Biochemist: The target is the enamine deaminase RidA from Pseudomonadota: MKHILPAGWARPKGYSNGIIAKGEVFFIAGVVGWNNDEVFESDNLVDQFRQALLNIRAILEAGNAGPEHITRMTWYVTEMDGYRTQLPEFGAIYKEIIGKNFPVMACVGVTALVERQAKIEIEVTAVL

The starting antibody Fv, numbered sequentially along each chain, is: VH: QITLKESGPTLVKPTQTLTLTCTFSGFSLSENSLGLSWIRQPPGKALEWLASIFSNDIKRYNPSLKSRLTVTKDTSKNQVVLTMTNMDPVDTATYYCARLDENTLDYWGQGTLVTVSS VL: DIQMTQSPSSLSTSVGDRVTITCRASQDIDYDLAWYQQKPGKAPKLLIYDADDLQSGVASRFSGSGSGTDFTFTISSLQPEDVATYFCQQGEDLRWTFGQGTKLEIK

Predicted structure:
Amino acid sequence: MKHILPAGWARPKGYSNGIIAKGEVFFIAGVVGWNNDEVFESDNLVDQFRQALLNIRAILEAGNAGPEHITRMTWYVTEMDGYRTQLPEFGAIYKEIIGKNFPVMACVGVTALVERQAKIEIEVTAVL
Amino acid sequence: QITLKESGPTLVKPTQTLTLTCTFSGFSLSENSLGLSWIRQPPGKALEWLASIFSNDIKRYNPSLKSRLTVTKDTSKNQVVLTMTNMDPVDTATYYCARLDENTLDYWGQGTLVTVSS
Amino acid sequence: DIQMTQSPSSLSTSVGDRVTITCRASQDIDYDLAWYQQKPGKAPKLLIYDADDLQSGVASRFSGSGSGTDFTFTISSLQPEDVATYFCQQGEDLRWTFGQGTKLEIK
Repeated sequence: MKHILPAGWARPKGYSNGIIAKGEVFFIAGVVGWNNDEVFESDNLVDQFRQALLNIRAILEAGNAGPEHITRMTWYVTEMDGYRTQLPEFGAIYKEIIGKNFPVMACVGVTALVERQAKIEIEVTAVL
Repeated sequence: QITLKESGPTLVKPTQTLTLTCTFSGFSLSENSLGLSWIRQPPGKALEWLASIFSNDIKRYNPSLKSRLTVTKDTSKNQVVLTMTNMDPVDTATYYCARLDENTLDYWGQGTLVTVSS
Repeated sequence: DIQMTQSPSSLSTSVGDRVTITCRASQDIDYDLAWYQQKPGKAPKLLIYDADDLQSGVASRFSGSGSGTDFTFTISSLQPEDVATYFCQQGEDLRWTFGQGTKLEIK
């Protein structure tokens, strides 16, 4: 895949402005931070984020892919101020589970998610 | 084959204006995301970035030297020109041009030593 | 501006030894750090970009690691041709600044 940075633009922190990719497209559904039994073990935003990324990594592995194949992520959060005030902790968890892989990203606040206990849902597209 | 070569005077008197030309081949500075930077190195000292110019004509200057620097390009000749005014003996250095790709300096010219003395 | 502090300023070691050089940024530069090799009288050569990505044509004994403010450059087994000055460079703020360099010599 090819990461795109327009000439003279500052390098984005923790994401890419654009990606051109060629290969098999792996679409991953919106993933929430529950365990294998679909039980939320925490109501905490950061804990759910960690578990959601682990679940995404498990789905990637099942498709014979890794975090390096991720091209796009969209984060849907119900508690945007919780995200904004904990950016370093989110960054540390992201590095731990996803590593130095910076797809195109959006993070947006939503009023509700389909799962009532969910504080975050993450949608991923990868290319192999 | 990517190459860059600096050309210009090797001896300049104090207060004069230095003009250096970087002539490059194997890439262009048009319709892409590339750039070209000027960097200098005084004898035995650290490298110092001077100026950069991008394919879309965006320019960046070292703030401490900005009033003395002008960078321009001529895409038809594959050339970038650096002008530095009011030269002083402390400006004696080897001057390099280098290609910017994704904000990294991946290919460098050989450098040209410019001595500033009366 | 973002200051880059390298350590050590010079290093003398033996062929086959592991070499470690560090670079510290005065503020968070994410992964926007490169490592260069410069031999006397020659232009710098890019070895590592984006903190840990090896430039094409560069030997695999060279590596980098780190993010944020603390970065490490490693030569896994020093070779005679590796005698040079090594320096880091950041470009995160579009104001490229360089470390002062580490002169590497063989005993």

Structural biologist: All the structures and binding outcomes here are computed predictions rather than measurements.

Biochemist: VH Asn56 hydrogen-bonds to the backbone of target Ala7, and VL Asp32 forms a salt bridge with target Arg11. Weaker or stronger with VH Asn56→Ile and VL Asp32→Glu?

Structural biologist: Far weaker, by prediction, so the starting design remains our template. No reliable pose emerges. Isoleucine's side chain cannot hydrogen-bond, and glutamate may overreach, but their effects can't be separated.

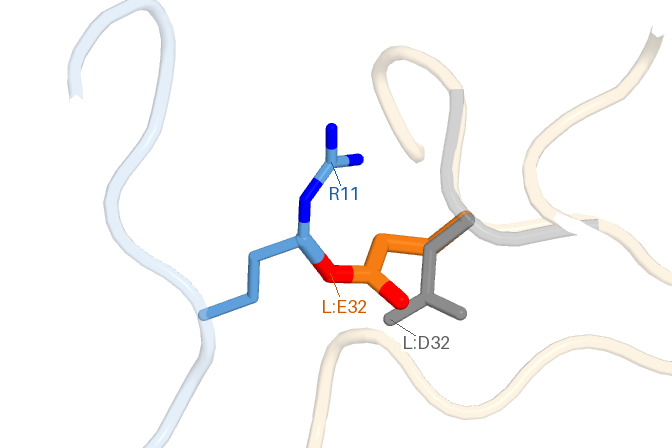
VL Asp32→Glu beside target Arg11, with the old side chain gray, the new one orange and the target blue. In every panel, a dashed line is a polar contact in that particular model; the description keeps to bonds found in a majority of the models.

Biochemist: VL Leu94 rests against target Trp9 and Ala10. What's the verdict on Leu94→Trp?

Structural biologist: Neutral. Predicted binding is about the same, and leucine stays. Tryptophan adds hydrogen bonds to the backbone of target Gly8 and Trp9; the contacts don't explain why that brings no gain.

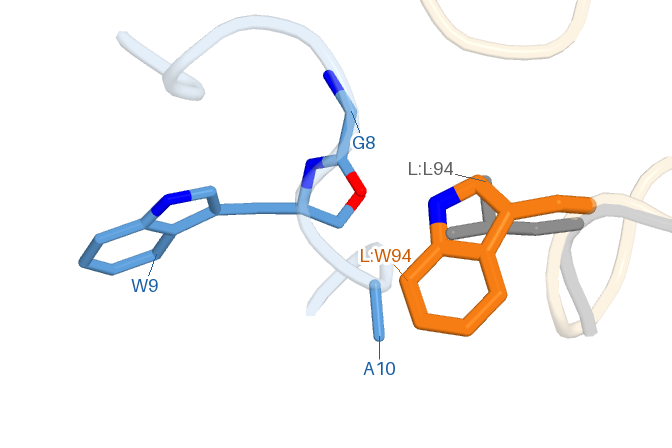
VL Leu94→Trp with target Gly8, Trp9 and Ala10.

Biochemist: VH Phe54 lies against target Ala7 and Gly8. Is the Phe54→Ile variant worth pursuing?

Structural biologist: No, it's predicted to bind far worse, and the binder can't be placed with confidence. A flat ring probably covers these small residues better than a branched chain.

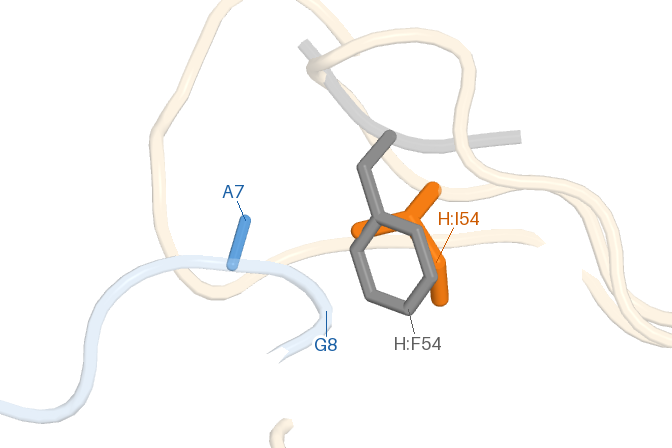
VH Phe54→Ile with target Ala7 and Gly8.

Biochemist: VL Asp32 pairs with target Arg11, while VL Gly91 has no stable contact. Do Asp32→Trp and Gly91→Asp make it bind better?

Structural biologist: Yes, predicted binding goes up, and this becomes the template. VL Trp32 lies against target Arg11 and hydrogen-bonds to the backbone of target Pro12, while VL Asp91 takes over the salt bridge. VH Asn103 also gains a bond to target Trp9's backbone. Offering arginine both a ring and a carboxylate plausibly helps, though neither mutation is isolated.

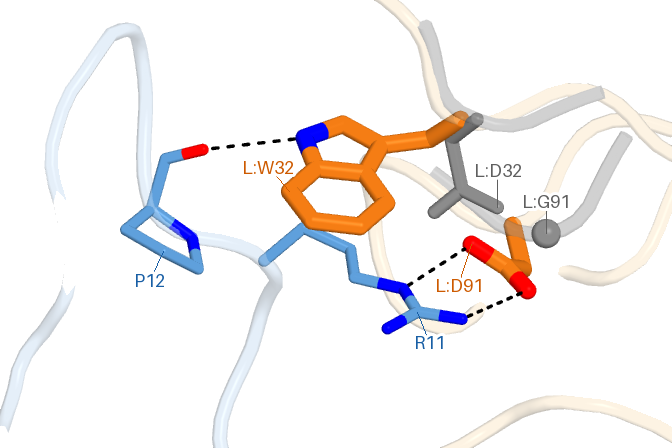
VL Asp32→Trp and Gly91→Asp with target Arg11 and Pro12.

Biochemist: VL Asp30 hydrogen-bonds to the backbone of target Gly14. Weaker or stronger with Asp30→Phe?

Structural biologist: Stronger in the prediction, so it joins the template. The ring contacts target Lys13, Gly14 and Phe102. Burying that surface seems worth more than the hydrogen bond.

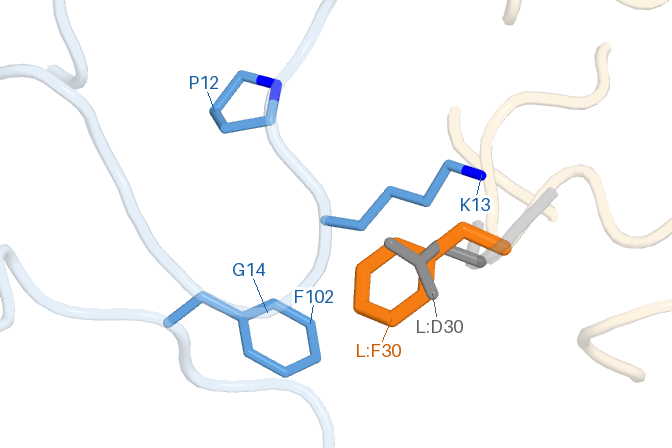
VL Asp30→Phe with target Pro12, Lys13, Gly14 and Phe102.

Biochemist: VH Arg60 hydrogen-bonds to target Gly8's backbone. What's the verdict on Arg60→Lys?

Structural biologist: Neutral. Modelled binding hardly moves, and the template stands. The shorter lysine only grazes target Gly8, suggesting that arginine's bond contributes little.

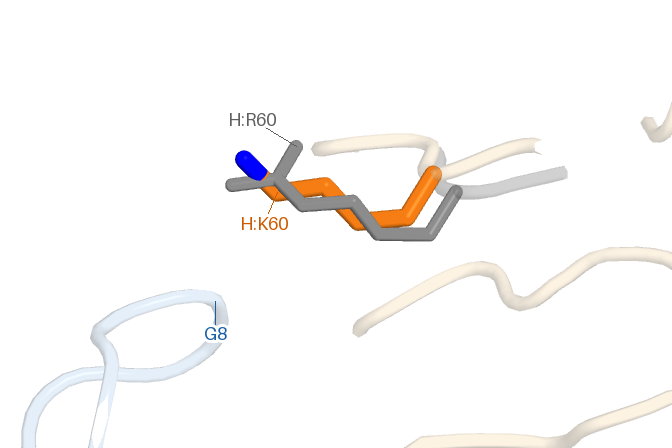
VH Arg60→Lys with target Gly8.

Biochemist: VL Tyr31 sits against target Lys100 and Phe102. Is Tyr31→Val worth pursuing?

Structural biologist: No, it's expected to bind worse. Valine just brushes target Lys100 and loses target Phe102, probably because it is too short to span them.

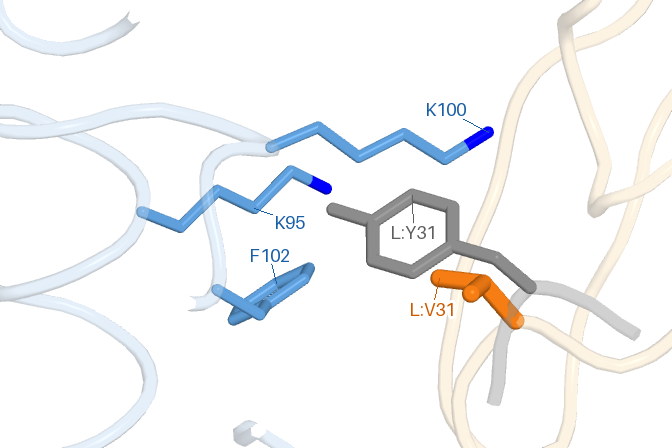
VL Tyr31→Val with target Lys95, Lys100 and Phe102.

Biochemist: At that same contact, does VL Tyr31→Arg improve binding?

Structural biologist: No, computed binding falls, so tyrosine stays. Arginine reaches both residues but puts a positive charge beside target Lys100, and VL Asp50 loses its hydrogen bond to that lysine. Repulsion is the likely cost.

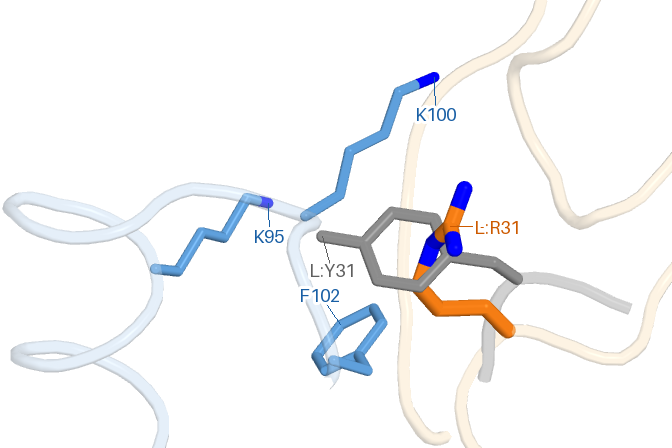
VL Tyr31→Arg with target Lys95, Lys100 and Phe102.

Biochemist: VH Asn56 bonds to target Ala7, and VL Leu94 touches target Trp9 and Ala10. Weaker or stronger with VH Asn56→Phe and VL Leu94→Phe?

Structural biologist: Weaker, as modelled, and neither is kept. VL Phe94 adds contact with target Gly8, but VH Phe56 finds no lasting partner. I suspect the lost hydrogen bond, since VL position 94 tolerates tryptophan, but either mutation could contribute.

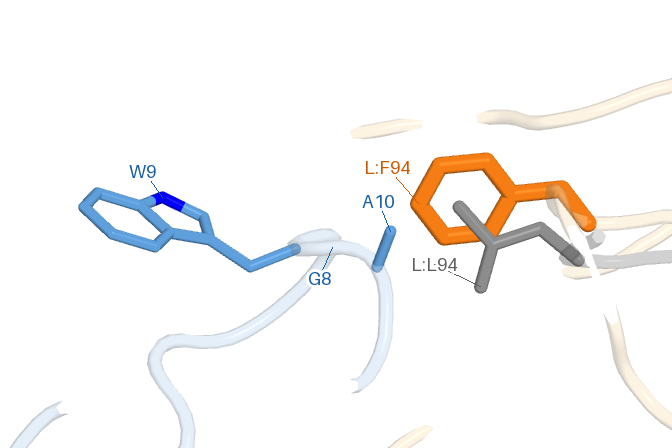
VL Leu94→Phe with target Gly8, Trp9 and Ala10.

Biochemist: What's the verdict on VL Leu94→Arg alone, again beside target Trp9 and Ala10?

Structural biologist: Unfavourable, with weaker predicted binding. Arginine keeps those contacts and reaches target Leu5, but VH Asn56 loses target Ala7, and VH Ile58 shifts off target Gly8. Disturbing that neighbouring loop may outweigh the gains.

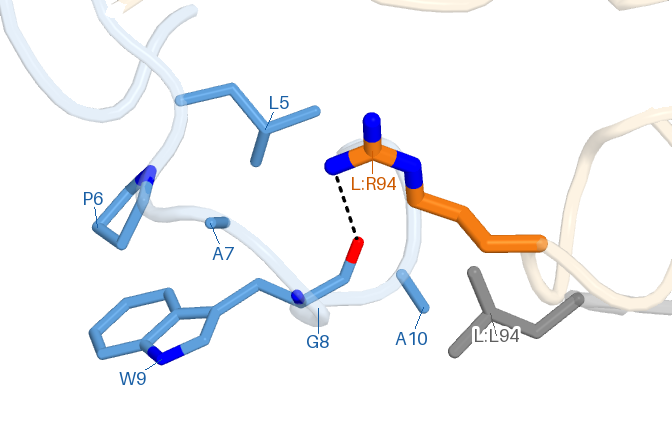
VL Leu94→Arg with target residues Leu5 through Ala10.

Biochemist: VH Phe54 covers target Ala7 and Gly8, and VH Glu102 touches target Leu5. Is Phe54→Tyr with Glu102→Met worth pursuing?

Structural biologist: Yes, it's predicted to bind better, and both enter the template. Their partners are unchanged, so contacts alone don't explain it. Tyrosine preserves the ring, and methionine may suit a leucine better than charged glutamate does, but neither can claim the credit.

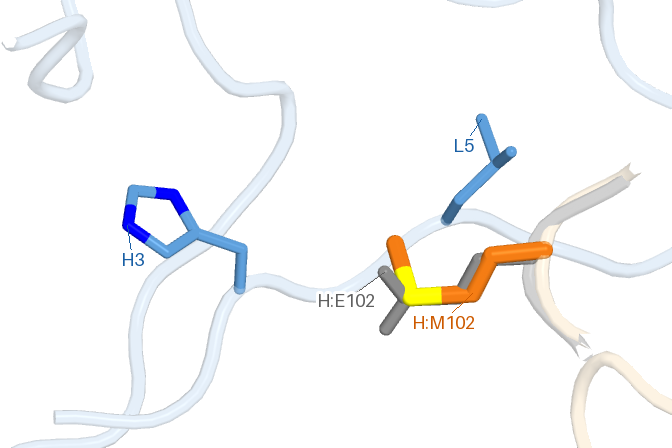
VH Glu102→Met with target His3 and Leu5.

Biochemist: VH Arg60 bonds to target Gly8, and VL Glu92 forms a salt bridge with target Lys13. Do VH Arg60→His and VL Glu92→Ser make it bind better?

Structural biologist: Yes, modelled binding goes up, making this the template. VH His60 keeps the backbone bond, while VL Ser92 only skims target Ala10, Arg11 and Lys13. VL Asp28 gains a backbone hydrogen bond with target Lys13, but the salt bridges from VL positions 91 and 92 both disappear. The gain isn't obvious from those contacts.

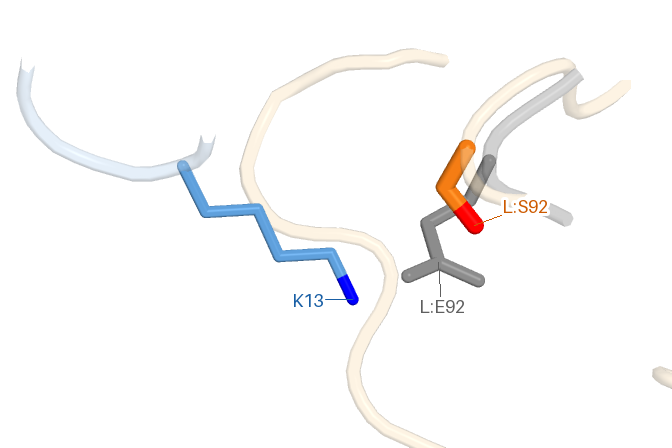
VL Glu92→Ser with target Lys13.

Biochemist: VH Ser55 scarcely reaches target Ala7, and VH Ile58 rests on target Gly8. Weaker or stronger with Ser55→Trp and Ile58→Thr?

Structural biologist: Weaker by prediction, so the template holds. Tryptophan settles against target Ala7, but threonine makes only glancing contact. Hydrogen bonds from VH Asn56 to target Ala7 and VL Ser67 to target Lys95 vanish. Crowding, lost packing or both could be responsible.

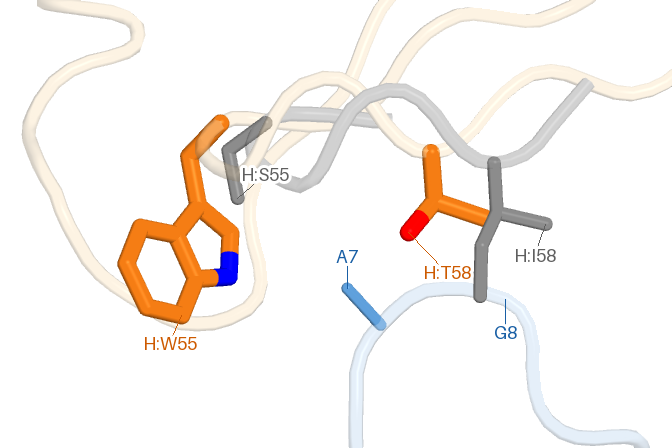
VH Ser55→Trp and Ile58→Thr with target Ala7 and Gly8.

Biochemist: VL Tyr31 still meets target Lys100 and Phe102, and VL Leu94 meets target Trp9 and Ala10. What's the verdict on Tyr31→Glu with Leu94→Met?

Structural biologist: Unfavourable, with far weaker computed binding, and both are dropped. Glutamate forms salt bridges with target Lys95 and Lys100 but gives up the ring's packing; methionine keeps leucine's contacts and adds target Gly8. Losing the ring fits the other setbacks at VL position 31, though methionine may share the blame.

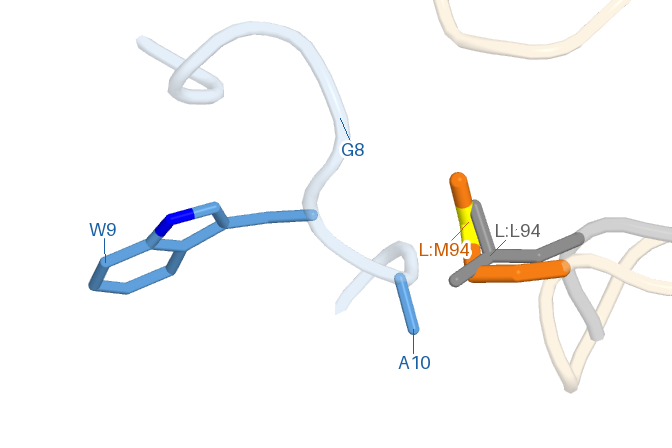
VL Leu94→Met with target Gly8, Trp9 and Ala10.

Biochemist: VL Ile29 grazes target Lys13, and VL Phe30 covers target Lys13, Gly14 and Phe102. Is Ile29→Pro with Phe30→Arg worth pursuing?

Structural biologist: No, it's predicted to bind worse. Proline makes no consistent contact, arginine retains only target Lys13, and VL Asp28 loses its bond to that lysine. Lost aromatic packing or a loop reshaped by proline could explain it.

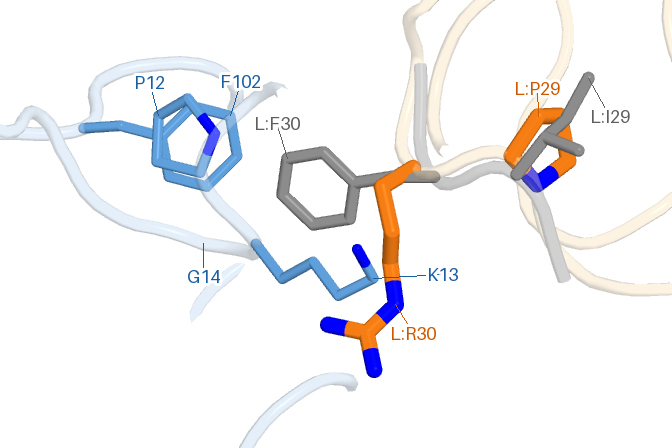
VL Ile29→Pro and Phe30→Arg with target Pro12, Lys13, Gly14 and Phe102.

Biochemist: Which design comes out best overall?

Structural biologist: The current template, carrying VH Tyr54, His60 and Met102 with VL Phe30, Trp32, Asp91 and Ser92. Its interface is confidently modelled, and it's predicted to bind far better than the start: VH: QITLKESGPTLVKPTQTLTLTCTFSGFSLSENSLGLSWIRQPPGKALEWLASIYSNDIKHYNPSLKSRLTVTKDTSKNQVVLTMTNMDPVDTATYYCARLDMNTLDYWGQGTLVTVSS VL: DIQMTQSPSSLSTSVGDRVTITCRASQDIFYWLAWYQQKPGKAPKLLIYDADDLQSGVASRFSGSGSGTDFTFTISSLQPEDVATYFCQQDSDLRWTFGQGTKLEIK

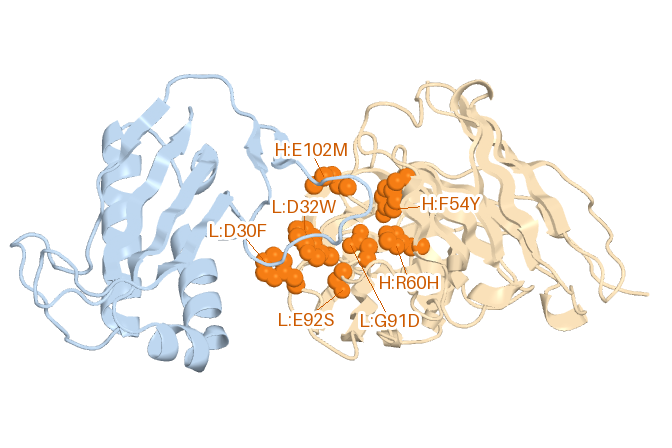
The final complex, with the target pale blue, the binder pale orange and side chains that differ from the start as orange spheres.

Biochemist: So what does this target want from a binder?

Structural biologist: The predictions favour aromatic packing and backbone hydrogen bonds along its loops. That means rings at VH 54 over target Ala7 and Gly8, at VL 32 against target Arg11 and Pro12, and at VL 30 and 31 around target Phe102. VH Asn56, His60 and Asn103 supply polar groups for the backbone of target Ala7 through Trp9, with VH Ile58, VH Met102 and VL Leu94 providing nonpolar contact nearby. Acids complete the modelled interface: VL Asp50 pairs with target Arg11, and VL Asp52 and Asp53 with target Lys100.

They disfavour branched replacements for the rings at VH 54 and VL 31, arginine at VL 31 or 94, and variants that lose VH Asn56's hydrogen bond. Although this site is rich in positive charge, they favour keeping its aromatic cover over trading it for more salt bridges.